A tryptophan on a loop was the landmark of this site on the target, a DUF1858 domain-containing protein from the FCB group. Near it lay a second tryptophan and several glutamates. The binder was a helical minibinder of 78 residues.

Target sequence: MITKDMWIEEILDKYSDAQKFLSEHGIVCVMCGEPVWGSLQEQMEEKGFSKDEQDNLVKELNEYLISHKITRKNTKRY

Starting binder sequence: DFYYERRLIYLARVFEKIKIKVRRGDPKAEDDLRRALKRIRRLIRELEAEAGSVVARILLIRAIRLYREVERVLIALQ

Structure prediction before any mutation:
Amino acid sequence: MITKDMWIEEILDKYSDAQKFLSEHGIVCVMCGEPVWGSLQEQMEEKGFSKDEQDNLVKELNEYLISHKITRKNTKRY
Amino acid sequence: DFYYERRLIYLARVFEKIKIKVRRGDPKAEDDLRRALKRIRRLIRELEAEAGSVVARILLIRAIRLYREVERVLIALQ
């Protein structure tokens, strides 16, 4: 799953659905077609997230990706 | 045009931050330089695909110059 020290580009490569979740929580992932430079942690700190807020976001992001992956998998298995 | 130029400007800013790391002796600077080269090369390939555009040709020259500058710093670091 995702950890906060993963680079944004790595997250988007592995979990493209992560971009929607992160954007909705104030984390910009892409600028002019380029993944934002650096780790998810660096972006959260730049936006003023506390340590607890960072931990909560990563937890919720992973839960979101599991739920979204299950939904997508069922759609494609006809 | 503005999409590719903004991307090039962003990558140039990333390089300025990496140069600060190099000056401070940050051990992650070499990996950062390699990541930047990969992103600039991707931009160069996209600009090359924009055949016939004068703006794309100008931006291509600038992108190649940036690539060579980043490469020169990486070589000097090794």

All structures and binding effects described here were computed, and none was measured. In the starting model, the binder's V14, I18, D32, R35, A36 and R39 surrounded that loop tryptophan, the target's W37. The binder's first helix also ran along target residues M31 to E34, while its arginines paired with the target's E9, E10 and E34. Each variant was made from the best design so far and compared with it.

R7K/V14A gave a large predicted loss. The binder's R7 had formed a salt bridge with the target's E34, and V14 had rested against the target's W37, but the variant could not be placed reliably. Lysine keeps the charge without arginine's broad hydrogen-bonding group, and alanine covers less of a ring than valine. Either change could have been responsible, and neither was kept.

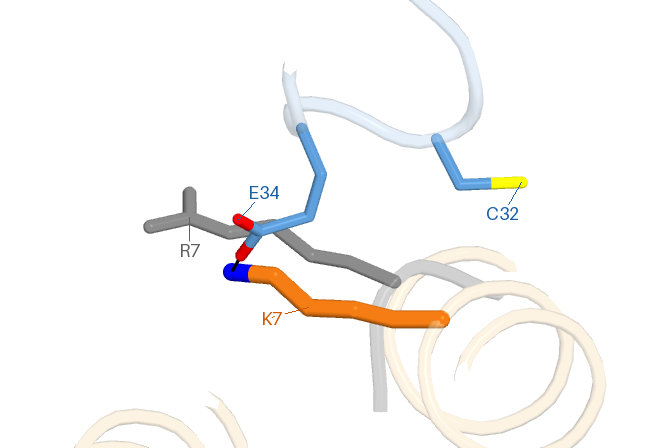
R7K near target C32 and E34, with the old side chain in gray, the new one in orange and target residues in blue. Only one of the repeated predictions is pictured each time, with dashes for its possible hydrogen bonds; the description keeps to bonds found in a majority of the models.

I18L/R35L also came out as a large predicted loss, with no dependable model of the complex. The binder's R35 had lain against both target tryptophans, W7 and W37, while pairing with the target's E10. Leucine has neither that reach nor that charge, although reshaping the binder's I18, another W37 contact, may have contributed.

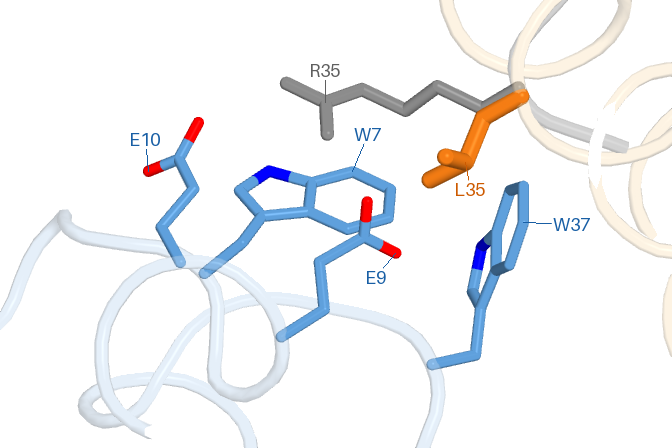
R35L laid onto the earlier design's pose, with target W7, E9, E10 and W37.

At the same positions, I18Y/R35M brought another large predicted loss. Methionine is long and flexible enough to lie along aromatic rings, but it cannot make a salt bridge to the target's E10, and tyrosine needs more room than isoleucine beside the target's W37. The placement was too uncertain to show which mattered.

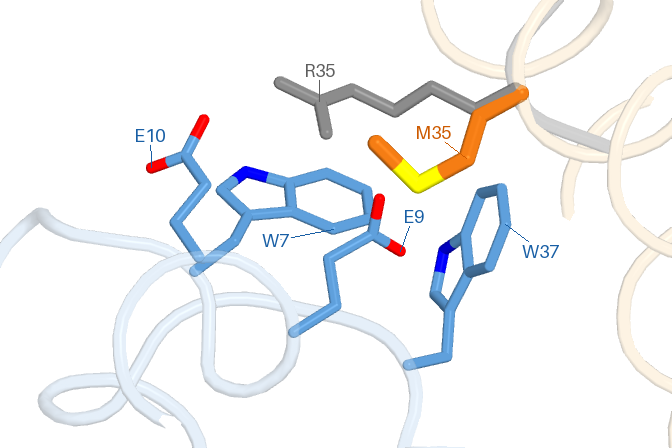
R35M overlaid on the earlier pose, with target W7, E9, E10 and W37.

The predicted loss from Y3A/D32N/R39G was large. The binder's R39 had bridged the target's E9 and E34, hydrogen-bonded to its P35 backbone and leaned on its W37, all work that requires a side chain. The binder's Y3 had bonded to the target's C32 backbone, and D32 had touched W37. With several contacts changed and no trustworthy new structure, no single edit could be blamed.

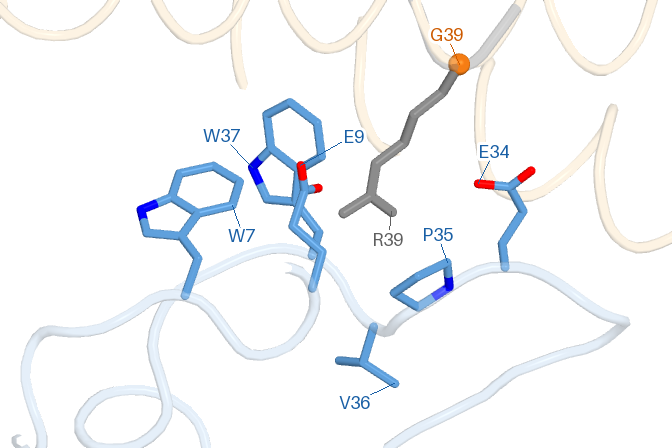
R39G overlaid on the earlier pose, with target residues including E9, E34, P35 and W37.

R7M/R35K/R39M likewise produced a large predicted loss, leaving the starting design in place. All three binder arginines had paired with target glutamates, and only position 35 remained charged. No clear binding arrangement emerged, plausibly because this acidic surface had lost too many positive partners.

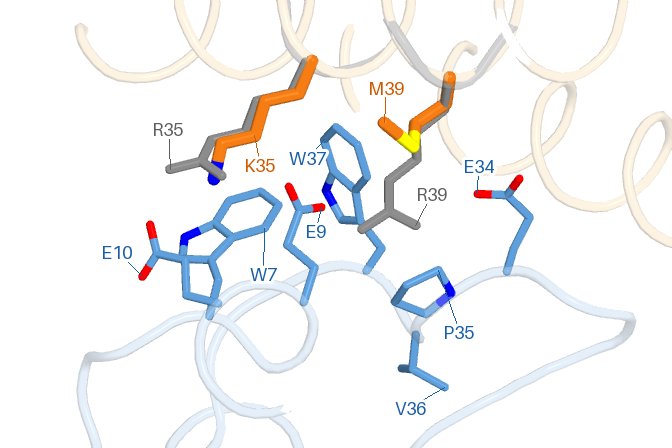
R39M and R35K overlaid on the earlier pose, with target residues including E9, E10, E34 and W37.

A36L gave a predicted gain and became the best design so far. The binder's alanine had already touched the target's W37 from the second helix, and leucine kept the same partner. Its larger nonpolar side chain probably fitted more closely against the indole ring. Because the edit came alone, the gain could be assigned to it.

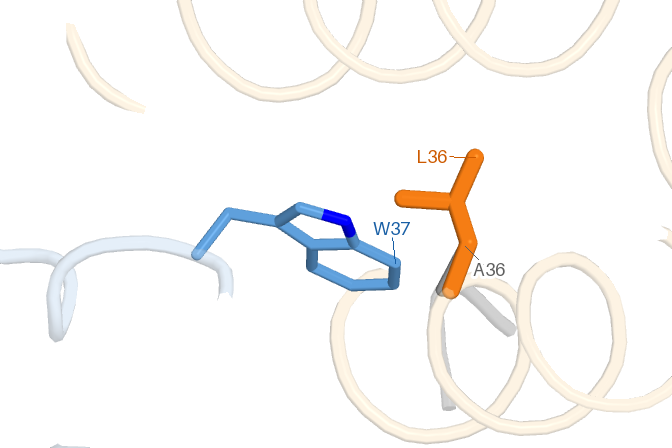
A36L beside target W37.

Y3R/L11Q/R39K led to a predicted loss and was dropped. The binder's K39 still reached the target's E9 and W37, but lacked arginine's salt bridge to E34 and hydrogen bond to the P35 backbone. The new R3 and Q11 only grazed the target loop. Elsewhere, the binder's R35 and R42 lost their salt bridges, while its K17 gained one with the target's E46. Lysine's single amino group seemed unable to serve as many partners as arginine, though that edit was not isolated.

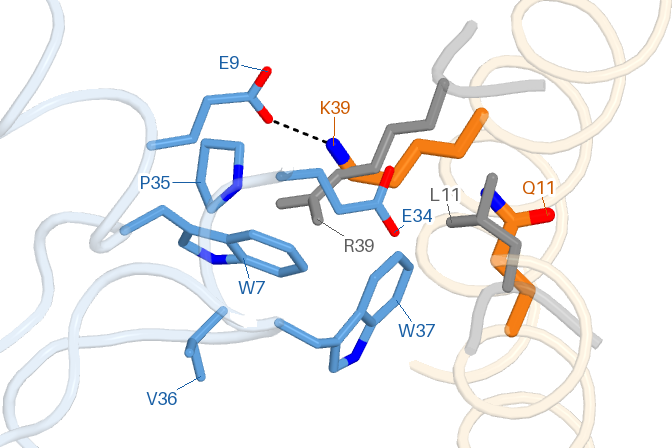
R39K and L11Q with target residues including E9, E34, P35 and W37.

R35M on its own caused a large predicted loss. Replacing the binder arginine that touched the target's W7 and W37 and paired with its E10 was enough to leave the complex poorly defined. A long nonpolar chain was apparently no substitute for the charged guanidinium group, which can both pair with a carboxylate and lie against an aromatic face.

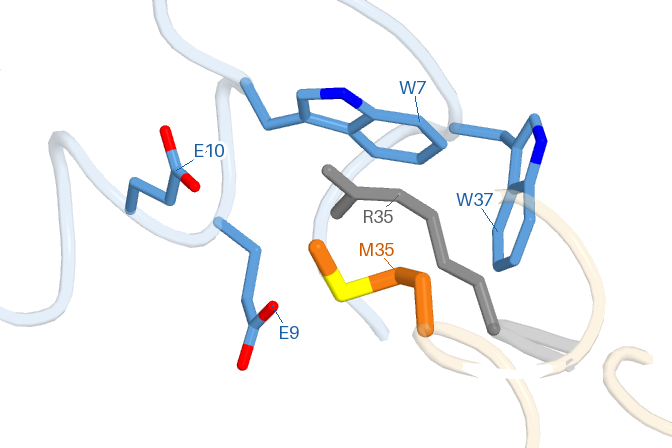
R35M with target W7, E9, E10 and W37.

For Y10L/I18W, the result was a large predicted loss. The binder's Y10 had contacted the target's M31 and E34 and hydrogen-bonded to its W37 backbone, a bond that a leucine side chain cannot make. Tryptophan at binder position 18 may also have crowded W37. The variant had no reliable placement against which to check either idea.

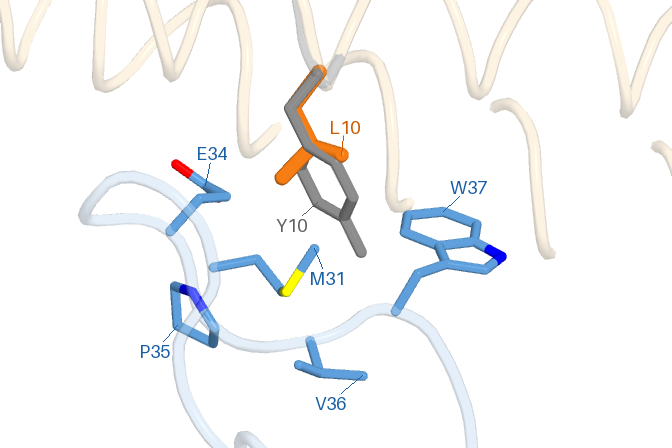
Y10L overlaid on the earlier pose, with target M31, E34, P35, V36 and W37.

R6G/D32E delivered a large predicted gain, and both edits were carried forward alongside A36L. The binder's D32 had simply touched the target's W37. Glutamate, longer by one methylene, also hydrogen-bonded to W37 and reached the target's W7. Meanwhile, glycine gave up most of R6's contact with the target's C32, and the binder's Y3 left the target's G33. The added reach at position 32 was the likelier explanation, but the two edits were never tested apart.

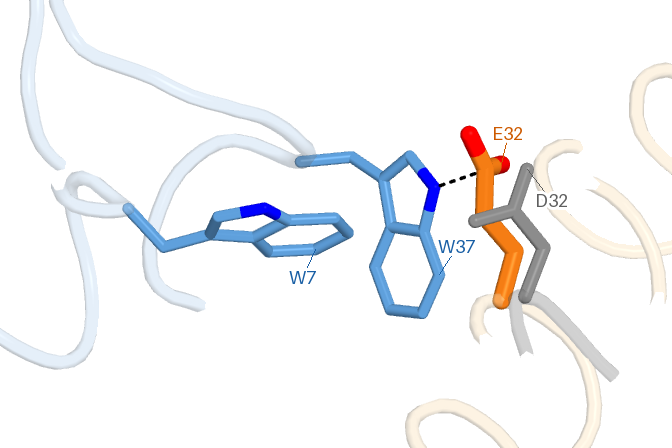
D32E with target W7 and W37.

Y4D/V14M/L36A left predicted binding essentially unchanged and was not adopted. Binder position 4 had no lasting target contact in either form. M14 still lay against the target's W37, whereas A36 hardly reached it; the binder's R35 lost its W37 contact, and R39 gained packing against the target's E9. Methionine may have offset the smaller residue at 36, or leucine may have mattered less once R6G/D32E was present.

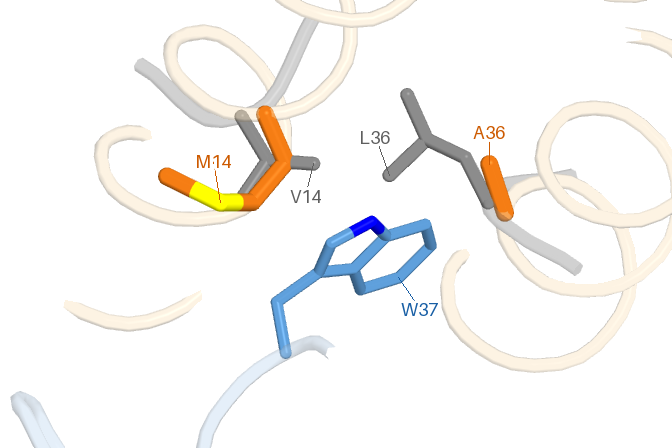
V14M and L36A beside target W37.

With L11F/R35Y came a large predicted loss. The binder's F11 touched the target's E34 as leucine had. Y35 kept contact with both target tryptophans, but traded the salt bridge to the target's E10 for a hydrogen bond to E9. Nearby packing shifted too, with the binder's Y10 no longer resting on E34, nor its E32 on W37. Together with R35M, this suggested that covering the tryptophans was only part of the arginine's role.

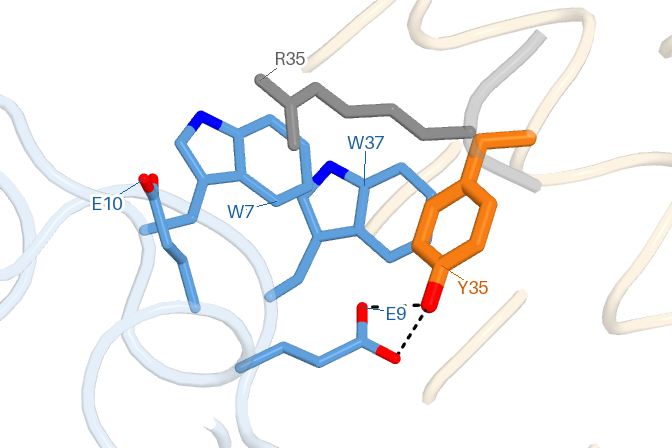
R35Y with target W7, E9, E10 and W37.

D26N/E46D made no appreciable predicted difference, so the best design so far stood. Binder position 26 sat in a loop and position 46 on the second helix. Neither held a steady contact with the target before or after, which was consistent with these conservative edits having little effect.

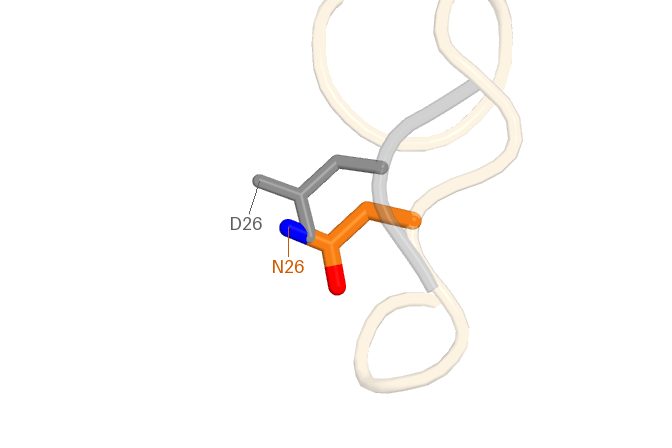
D26N, with no target residue close enough to be drawn.

G6L/V14G/R35Y resulted in a large predicted loss and could not be positioned with any certainty. It again removed the binder's R35 and its salt bridge to the target's E10. Glycine at 14 also took away a side chain that had touched the target's W37, and may have loosened the first helix. The effect of leucine at 6, where glycine had only brushed the target's C32, could not be separated out.

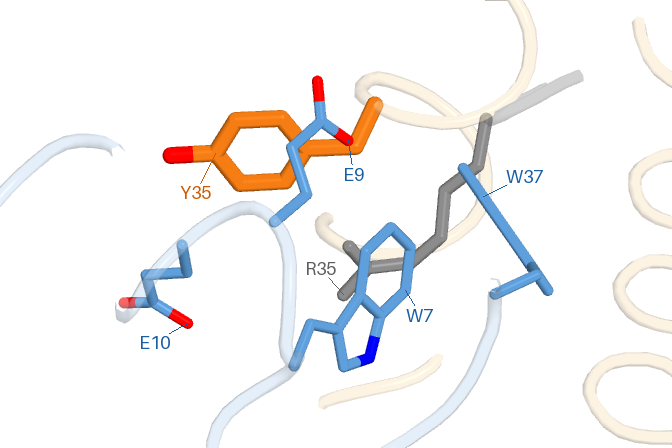
R35Y among target residues W7, E9, E10 and W37.

R7Y/Y10I/V14Y showed a large predicted loss. The binder's Y7 still touched the target's E34 but could not form a salt bridge, I10 kept none of tyrosine's steady contacts, and Y14 stayed against the target's W37. On the second helix, the binder's E32 lost its hydrogen bond to W37 and R39 its salt bridge to E34. The aromatic packing apparently did not make up for the missing polar interactions.

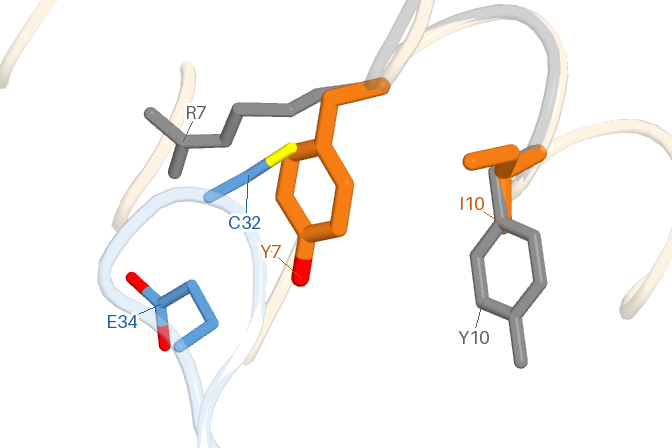
Y10I and R7Y near target C32 and E34, with the old binder laid onto the new pose.

R7L/R35V/L36P incurred a large predicted loss, and its position on the target was unresolved. The binder's R7 and R35 had paired with the target's E34 and E10, which leucine and valine cannot do. Proline replaced a leucine that touched the target's W37 and, lacking a backbone amide hydrogen, may also have disrupted the second helix.

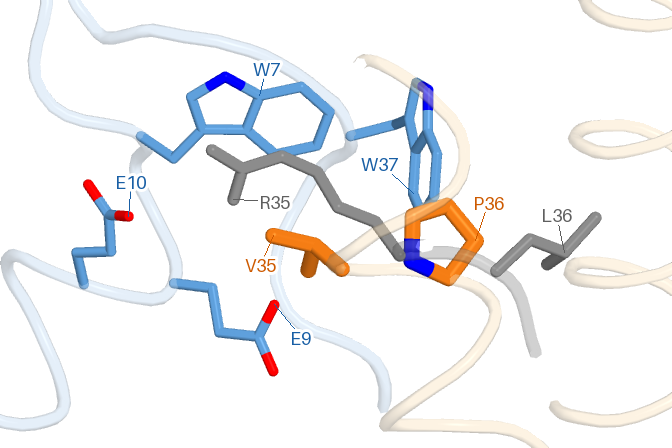
R35V and L36P overlaid on the earlier pose, with target W7, E9, E10 and W37.

D1S/E5A/I9M yielded a predicted gain, and all three edits were kept. These positions, at the binder's amino terminus and in its first helix, had no steady target contact before or after, so the contacts did not explain the result. Removing two negative charges may have suited the acidic site, or the edits may have favored the helix itself.

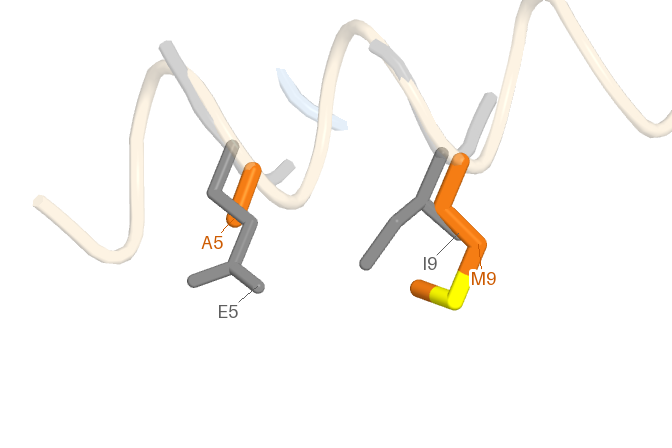
I9M and E5A, with no target residue close enough to be drawn.

The best design overall carried D1S/E5A/R6G/I9M/D32E/A36L. It showed a large predicted gain over the start, and its interface was modelled with confidence.

Final binder sequence: SFYYAGRLMYLARVFEKIKIKVRRGDPKAEDELRRLLKRIRRLIRELEAEAGSVVARILLIRAIRLYREVERVLIALQ

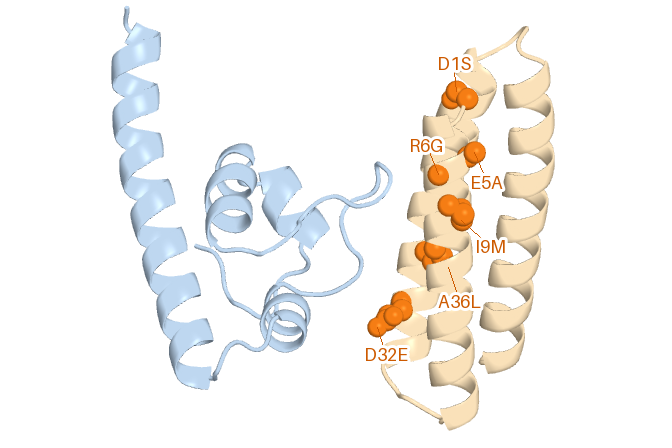
The whole final complex, with the target in pale blue, the binder in pale orange and side chains that differ from the start as orange spheres.

Taken together, the predictions favored a binder that enclosed the target's W37 and met the neighboring glutamates with arginines. The binder's V14, I18 and L36 supplied nonpolar surface around that tryptophan, although methionine at 14 with alanine at 36 was tolerated. Glutamate at binder position 32 reached both tryptophans and hydrogen-bonded to W37, despite lying near the like charge of the target's E42. Tyrosine at binder position 10 combined packing along the target loop with a hydrogen bond to its backbone, and L11 rested on the target's E34.

The clearest predicted requirement was arginine at binder position 35, touching both target tryptophans and pairing with E10. Arginine also appeared preferable at 39, linking the target's E9, E34 and P35 backbone, and at 7, pairing with E34, though the evidence there, as for Y10, came only from combined edits. The binder's R42 paired with the target's E9 but was never varied. The predictions argued against replacing R7, R35 or R39, even with lysine, and against variants that removed Y10, shrank V14, put an aromatic ring at 18 or placed proline in the second helix.